# Fitting a minibinder to a mixed polar and nonpolar surface

A binder must pay for the water it displaces. Covering nonpolar side chains tends to be favorable, but covering charges or backbone groups is costly unless they gain new partners. This site on the sugar fermentation stimulation protein homolog from Picrophilus torridus presents all three, spread over helix, strands and loops.

Target sequence: MSPFIKRGHGFMVLSFENLIDAVIVSRINRFVVKCMVNNEEVYAHLHDPGRLNEIIYPGNKIKLRKTDGKKYNYSVTFGHDGFNYTLNDARFHSMIASQFLRLGFKKEYKYMDSRIDFLLDEYLIEVKSCTLVNSKKAMFPDAVTRRGTHHLNVLLNSIQDGYRPYIMFLIFNERAECFTPNKCRDPEFSGTFYRAVKNGVSSKFLVFYIRENSIYFDKEISMCVD

Starting minibinder, 80 residues: MTKLHYFPLGNGRDLFVGLIREEDGRAMQYQLFSPEGMEASEIARSKEEIRKVFERLKELFRDHPEKRDFLERKIEKLLS

Co-folded model of the target and the binder:
């Protein structure tokens, strides 16, 4: 029995009540963005490990959440990539993914030297997210990811221990029509991904779209055909 | 039927709660984050476990009675 449950187009996965429109002034470092809100400069935490060059640049539109009790403390929630909003807070990925799993999963399952996002029956499910889309192709990663490559190897090795591994991609960009590993940015991840899939790691690709303050499921897609 | 709720708690802490009702049961899950990362993650599957987890989570809402009351109402709907 598959570990996944089906959802229809337009299924709302998450809604925020109080998002604040902002414009990026500059990126201070990997984790902090300076923004303009109503003619005031504020600082926002960026909870996404990616480079996000298509999103985090001066003058671009983003939506923030205010951290409780502090007017100057914000977190980046959505960022515009020039075409549409994307989700740029990695802390939501696990909870969003869980909405597509049968009940009975364990979270943050320790296996070998890694913490896998979900265990459900014999299935090990690792979740990755993707916001980068070029020419309708969702591409992961947007920077070298040694951790992502390591997770693929752990998933592949789990087969010999009787597990059925999945790598699950949450694609938070409605323009995506297919998925491909980003060989140019991370050739090691790309090679490992194809080897893992060839040798029994299953893959799942779910596309989401954003309207106003809410995230909706769009559709499931496949790997790009070359 | 799954619903996710987000509760900013101050001091950089954020609480994410998922309320799940499916054919094979119901559950409440949560993840608690600090600036350093995930502090706690748990899933409760029975009415008793869900109530016990909520009782533990109430401490996090000491300064946020509106958010606590909102979550309590959602949990009671889940359990009904």
């Amino acid at each position: 029995m598959s570990p996944f449950i089906k959802r229809g187009h337009g299924f709302m996965v998450l809604s925020f009540e109080n998002l604040i429109d902002a414009v990026i002034v500059s990126r201070i470092n990997r984790f902090v963005v300076k923004c303009m809100v109503n003619n005031e400069e504020v600082y926002a935490h960026l909870h996404d490990p990616g480079r996000l060059n298509e999103i985090i640049y001066p003058g671009n539109k983003i939506k923030l959440r205010k951290t409780d009790g502090k007017k100057y403390n914000y977190s980046v929630t959505f960022g515009h990539d020039g075409f549409n909003y994307t989700l740029n807070d990695a802390r939501f990925h696990s909870m969003i993914a869980s909405q597509f799993l049968r009940l009975g999963f364990k979270k943050e399952y320790k296996y070998m030297d890694s913490r896998i996002d979900f265990l459900l029956d014999e299935y090990l499910i690792e979740v990755k997210s993707c916001t980068l889309v070029n020419s309708k192709k969702a591409m992961f990663p947007d920077a070298v990811t040694r951790r992502g490559t390591h997770h693929l190897n752990v998933l592949l090795n789990s087969i010999q221990d009787g597990y059925r591994p999945y790598i699950m991609f949450l694609i938070f960009n409605e323009r995506a029509e297919c998925f491909t590993p980003n060989k140019c940015r991370d050739p090691e991840f790309s090679g490992t991904f194809y080897r893992a899939v060839k040798n029994g790691v299953s893959s799942k690709f779910l596309v989401f779209y954003i309207r106003e303050n809410s995230i909706y499921f769009d559709k499931e897609i496949s790997m790009c055909v070359d | 039927m799954t619903k996710l709720h987000y509760f900013p708690l101050g001091n950089g802490r954020d609480l994410f709660v998922g309320l799940i009702r499916e054919e094979d049961g119901r559950a409440m899950q949560y993840q608690l984050f600090s600036p350093e990362g995930m502090e706690a993650s748990e899933i409760a599957r029975s009415k008793e476990e869900i109530r016990k987890v909520f009782e533990r989570l109430k401490e996090l809402f000491r300064d946020h009675p509106e958010k606590r009351d909102f979550l309590e109402r959602k949990i009671e709907k889940l359990l009904s």

Nothing here is measured: all structures and binding outcomes are computed predictions. Mutations always refer to the binder, and each mutant is built on, and compared with, the best design so far.

## The sheet face and its flanks

Q: Binder L4, in the first strand, rests against target L14 and M95. What does L4F do to binding?

A: Predicted binding becomes much weaker. The mutant has no reliable placement on the target, perhaps because a rigid ring fits poorly where leucine sits.

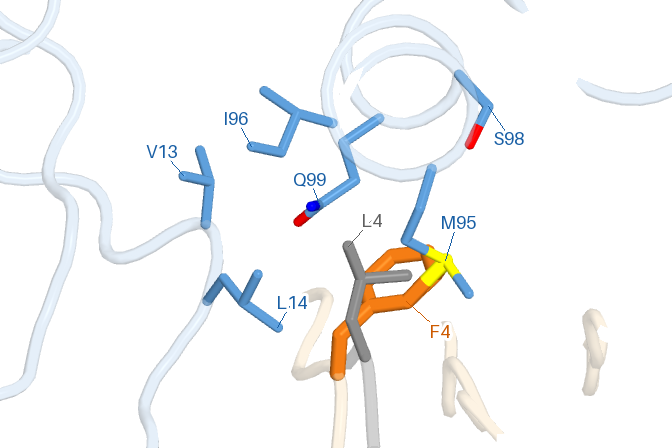
L4F near target L14 and M95, with the old side chain gray, the new one orange and target residues blue. Dashes in these pictures mark polar contacts in a single prediction; a bond that most other predictions lack is treated as absent in the text.

Q: L4Y+D14L replaces the same leucine and binder D14, which forms a salt bridge with target R91. This makes a better binder: agree or disagree?

A: Disagree; it is predicted to bind far worse, and its position is uncertain. Ring bulk, the lost charge pair or both could be responsible.

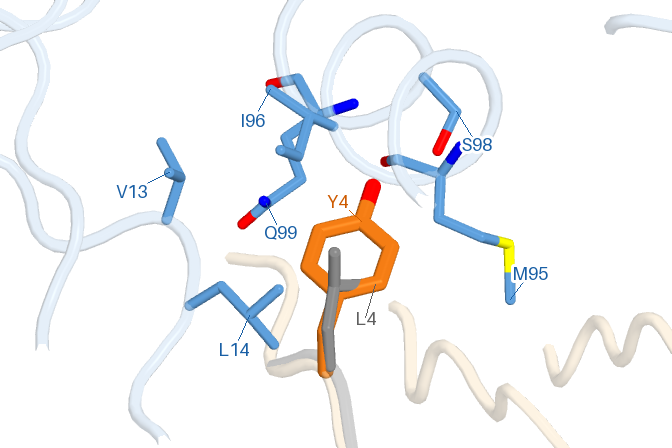
L4Y laid onto the earlier pose, near target L14 and M95.

Q: Binder S41, in the fourth strand, hydrogen-bonds to target K107. Is there any benefit from S41M?

A: None; it is a predicted liability. No clear binding arrangement emerges, possibly because methionine lacks the hydroxyl that engages the lysine.

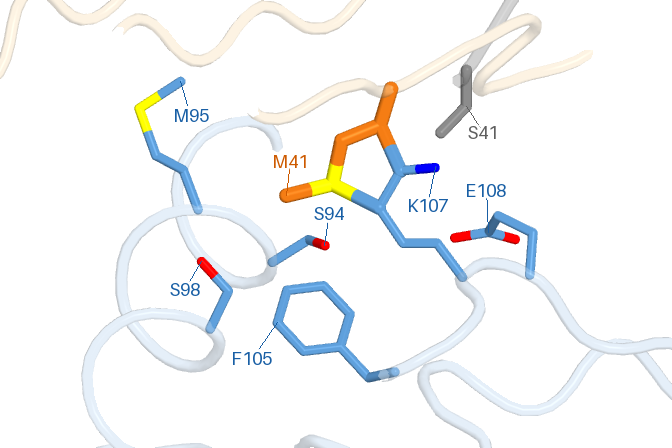
S41M near target F105, K107 and E108.

Q: Binder K67, in the second helix, pairs with target D68. Suppose K67S is introduced: what happens?

A: Binding probably weakens greatly. The complex cannot be modelled with confidence. Serine is short and neutral, so losing the salt bridge is a plausible cause.

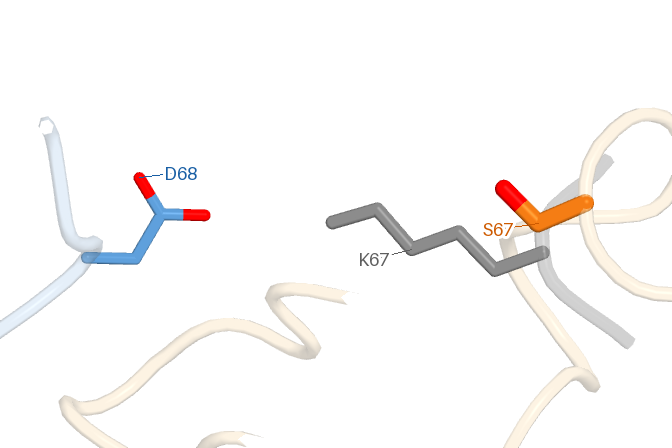
K67S beside target D68.

Q: Binder G18, in the second strand, grazes target M95, while binder F33, in the third, lies against target R91. Would you expect G18Y+F33D to help?

A: No, it should hinder binding severely. The docking is unresolved, and either crowding by tyrosine or loss of the phenylalanine ring might be the reason.

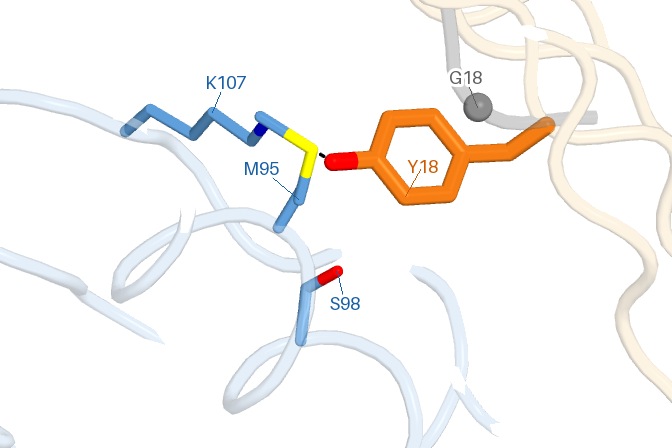
G18Y near target M95, S98 and K107.

## The strand edge and neighboring loops

Q: Binder Y6, in the first strand, leans on target R65. Which binds more strongly, Y6E or the starting design?

A: The mutant is predicted to be far stronger and becomes the best design so far. E6 forms a salt bridge with target R65, and the binder shifts. Its T2 leaves target Q99 for L14 and a backbone hydrogen bond with S15, its M1 meets target M12, and its I20 and D24 leave target L103. Charge pairing and the new backbone contact probably both contribute.

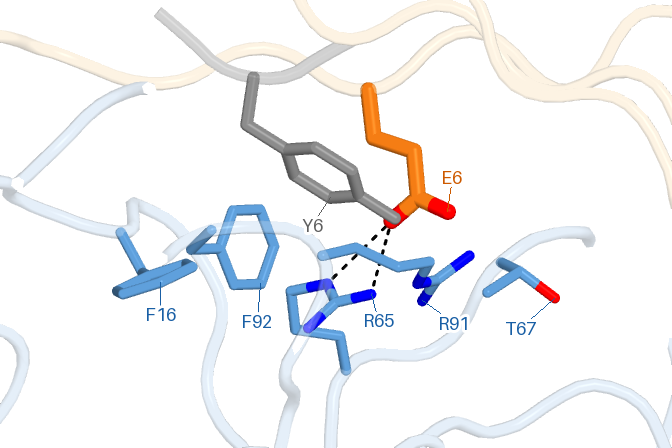
Y6E near target F16, R65 and T67.

Q: Binder G18 only brushes target M95, and binder I20 now lacks a steady partner. What consequence does G18L+I20R have?

A: Predicted binding is about unchanged, so neither mutation is kept. L18 reaches target L14 and M95, while R20 touches target F11 and hydrogen-bonds to Q99 and the backbone of M12 and V13. Losses may offset this: binder M1 leaves target M12, and binder E22 loses its salt bridge with target R7.

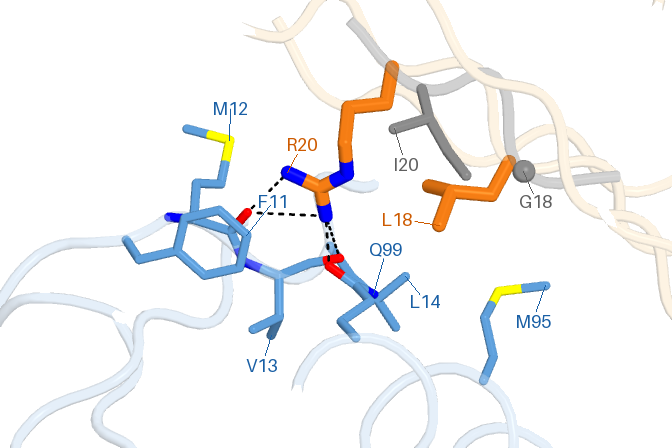
G18L+I20R near target F11, L14, M95 and Q99.

Q: Binder T2 contacts target L14 and the S15 backbone, and binder P8 touches target T67. T2P+P8N binds better: agree or disagree?

A: Disagree; it is computed to be far worse. N8 adds a hydrogen bond to the backbone of target D68, but P2 moves to target Q99, and binder positions 2 and 4 lose their backbone bonds to target S15. Disrupted strand pairing is a likely explanation.

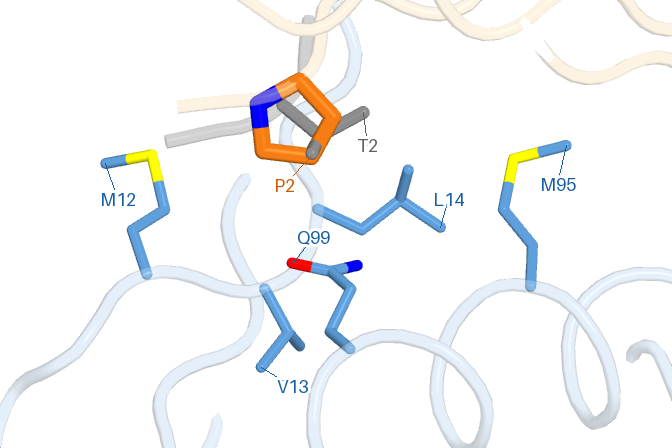
T2P near target L14 and Q99.

Q: Binder P8 again starts against target T67, and binder I20 has no lasting contact. Does P8N+I20R bring any benefit?

A: Yes, a predicted benefit, and both mutations join Y6E in the best design so far. N8 contacts target T67 and D68, bonding to the latter's backbone. Binder D14 gains a salt bridge with target K70, and binder Q31 a hydrogen bond with target S94. These polar gains may outweigh R20 sitting near the like charge of target R7, though this mutant cannot divide the credit.

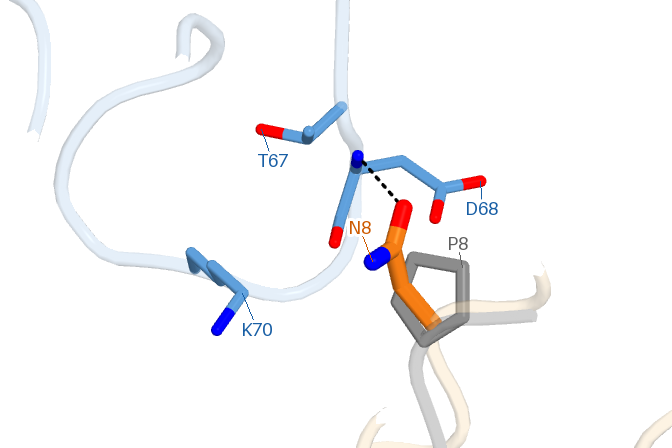
P8N beside target T67, D68 and K70.

## Across the target helix and out to the rim

Q: Binder G18 still barely reaches target M95. Suppose G18L is made alone: what happens to binding?

A: Little change is predicted, and glycine stays. Leucine covers target L14 and M95, but binder M1 and T2 lose contacts with target M12, L14 and S15, apparently an even trade.

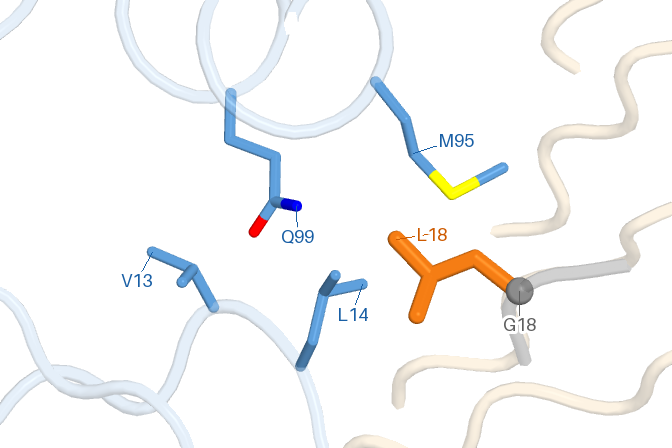
G18L near target L14 and M95.

Q: Binder T2 engages target L14, S15 and Q99, and binder F16 lies against target R91 and F92. Should T2S+F16E help?

A: No, it is expected to hinder binding greatly, and no dependable pose results. Putting a charge in place of a ring beside target F92 may be costly, as may removing threonine's methyl group.

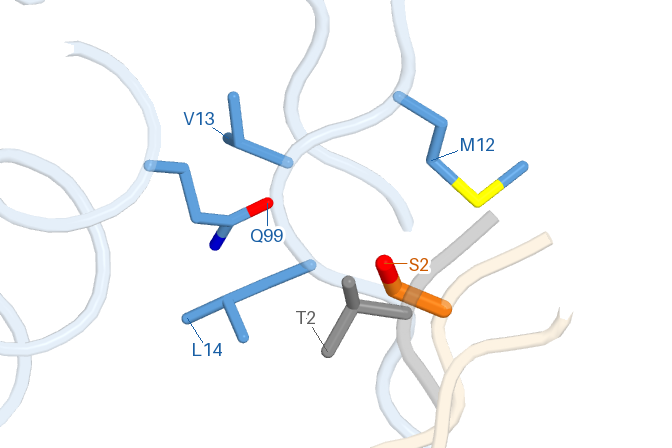
T2S laid onto the earlier pose, near target L14 and Q99.

Q: Binder F33 rests on target R91. Which binds more strongly, F33S or the best design so far?

A: The best design so far, by a wide predicted margin. Serine finds no steady partner, and binder Q31 loses hydrogen bonds to target S94 and K107. The ring probably both covers the arginine and steadies neighboring contacts.

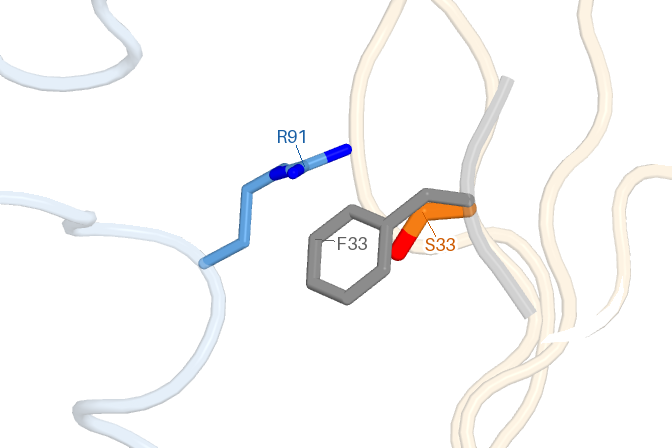
F33S beside target R91.

Q: Binder K3 skims target S15, and binder D24, in a loop, skims target R7. What does K3N+D24I do?

A: Predicted binding becomes much weaker. N3 grazes target M12, and I24 holds no contact. The binder shifts, gaining contacts with target F16, E17 and T67 but losing the backbone bond from its T2 to target S15. The mutated residues' contacts do not explain this shift.

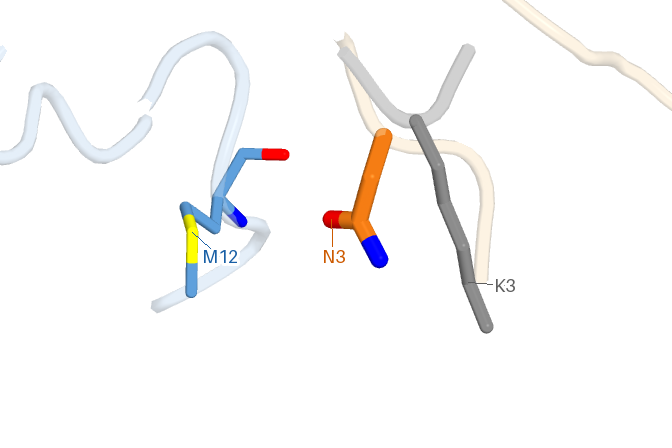
K3N near target M12, with the old binder laid onto the new pose.

## Charged patches and surrounding contacts

Q: Binder E6 pairs with target R65, and binder D14 with target K70 and R91. E6K+D14N is an improvement: agree or disagree?

A: Disagree; modelled binding is far worse, with no settled placement. Removing both acids and adding a lysine probably suits this positive patch poorly.

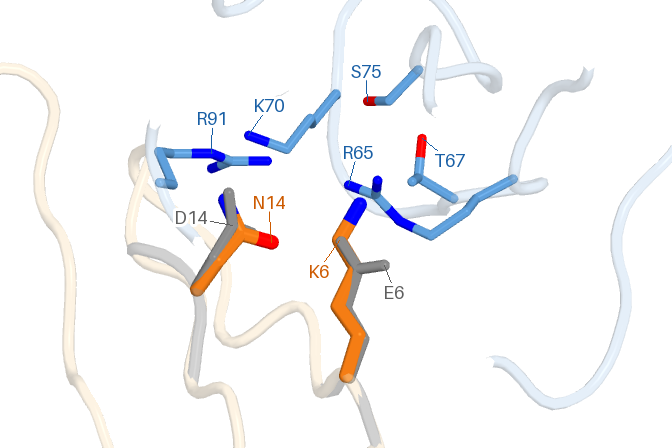
E6K+D14N laid onto the earlier pose, near target R65, K70 and R91.

Q: Binder R20 sits near target R7, and binder F33 against target R91. Is there any gain from R20V+F33D?

A: None; the pair is a predicted liability. V20 has no stable partner, D33 hardly meets target R91, and binder Q31 loses bonds to target S94 and M95. Ring loss may again matter, but the contacts do not explain why the drop is smaller than with F33S.

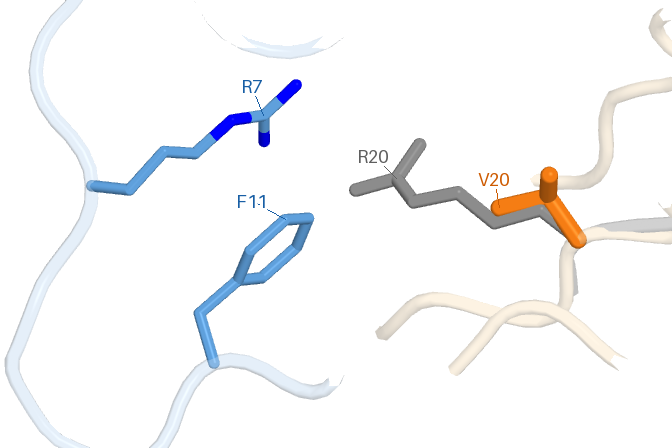
R20V near target R7 and F11.

Q: Binder T2 touches target L14 and bonds to target S15 and Q99. Suppose T2P is introduced alone: what follows?

A: Binding is expected to weaken. Proline contacts target M12, V13 and L14 and keeps the S15 backbone bond, but loses the bond to Q99. The missing hydroxyl or a stiffer backbone may be the cost, even though binder R20 now bonds to target Q99.

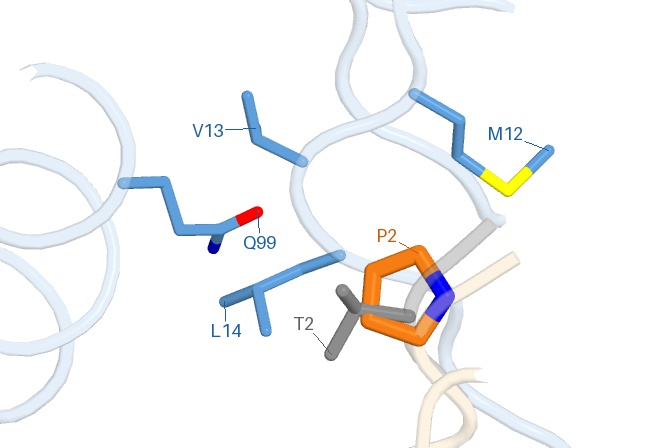
T2P near target M12, V13, L14 and Q99.

Q: Binder D14 bridges target K70 and R91, and binder F33 covers that same arginine. Would you expect D14H+F33E to help?

A: No, predicted binding suffers greatly. H14 keeps no steady contact, E33 only brushes target R91, and binder Q31 loses bonds to target S94 and K107. An acid at position 33 seems to replace neither the aspartate nor the ring.

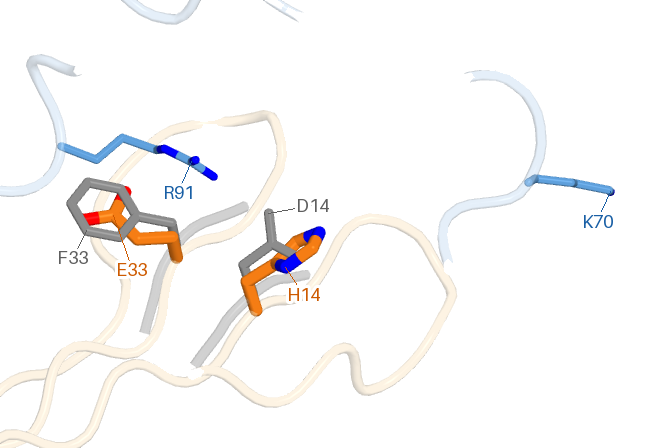
D14H+F33E near target K70 and R91.

Q: Binder N8 engages target T67 and D68, and binder R45, in a loop, touches target L103. How does N8S+R45M rank against the best design so far?

A: It is predicted to bind far more weakly. M45 contacts target L103 and G104, but S8 scarcely reaches target T67 and D68, and binder Q31 loses target S94. Serine may be too short for the backbone bond, although R45M could also contribute.

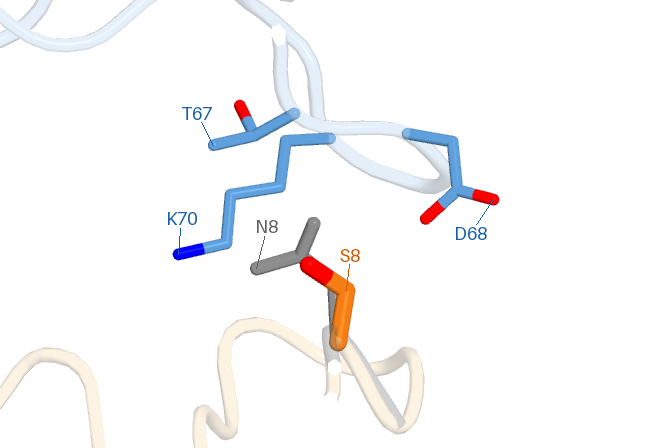
N8S near target T67, D68 and K70.

## The whole interface

The best design overall carries Y6E+P8N+I20R. Its interface is modelled confidently, and it is predicted to bind far better than the start.

Final sequence: MTKLHEFNLGNGRDLFVGLRREEDGRAMQYQLFSPEGMEASEIARSKEEIRKVFERLKELFRDHPEKRDFLERKIEKLLS

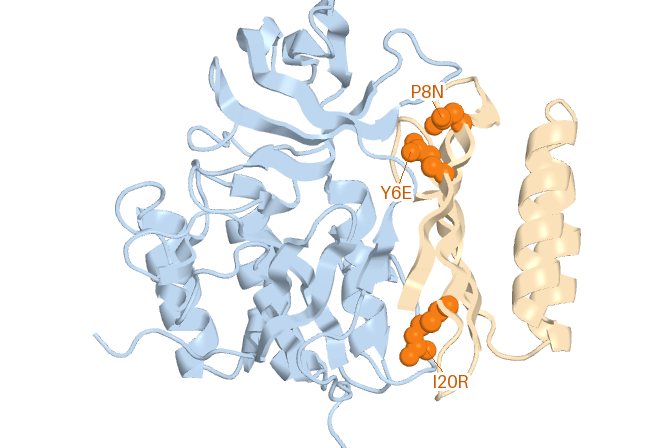
The final complex, with the target pale blue, the binder pale orange and the side chains of Y6E+P8N+I20R as orange spheres.

The predictions favor charge pairing: acids at binder positions 6 and 14 facing target R65, K70 and R91, and lysine at 67 facing target D68. Glutamate at 6 is the clearest single gain. Asparagine at 8 reaches the target's loop backbone and is favored together with arginine at 20.

They also favor a first strand paired with target S15, carrying threonine at 2 and leucine at 4. Phenylalanines at binder positions 16 and 33 cover target R91, with firmer evidence for 33, while the polar binder residues Q29, Q31 and S41 hydrogen-bond to target K107.

The same predictions argue against aromatic rings at binder position 4, proline at 2, methionine at 41, and small or acidic residues at 33. Leucine at 18 adds nonpolar contact without predicted gain, so extra bulk should be weighed against any strand pairing it disturbs.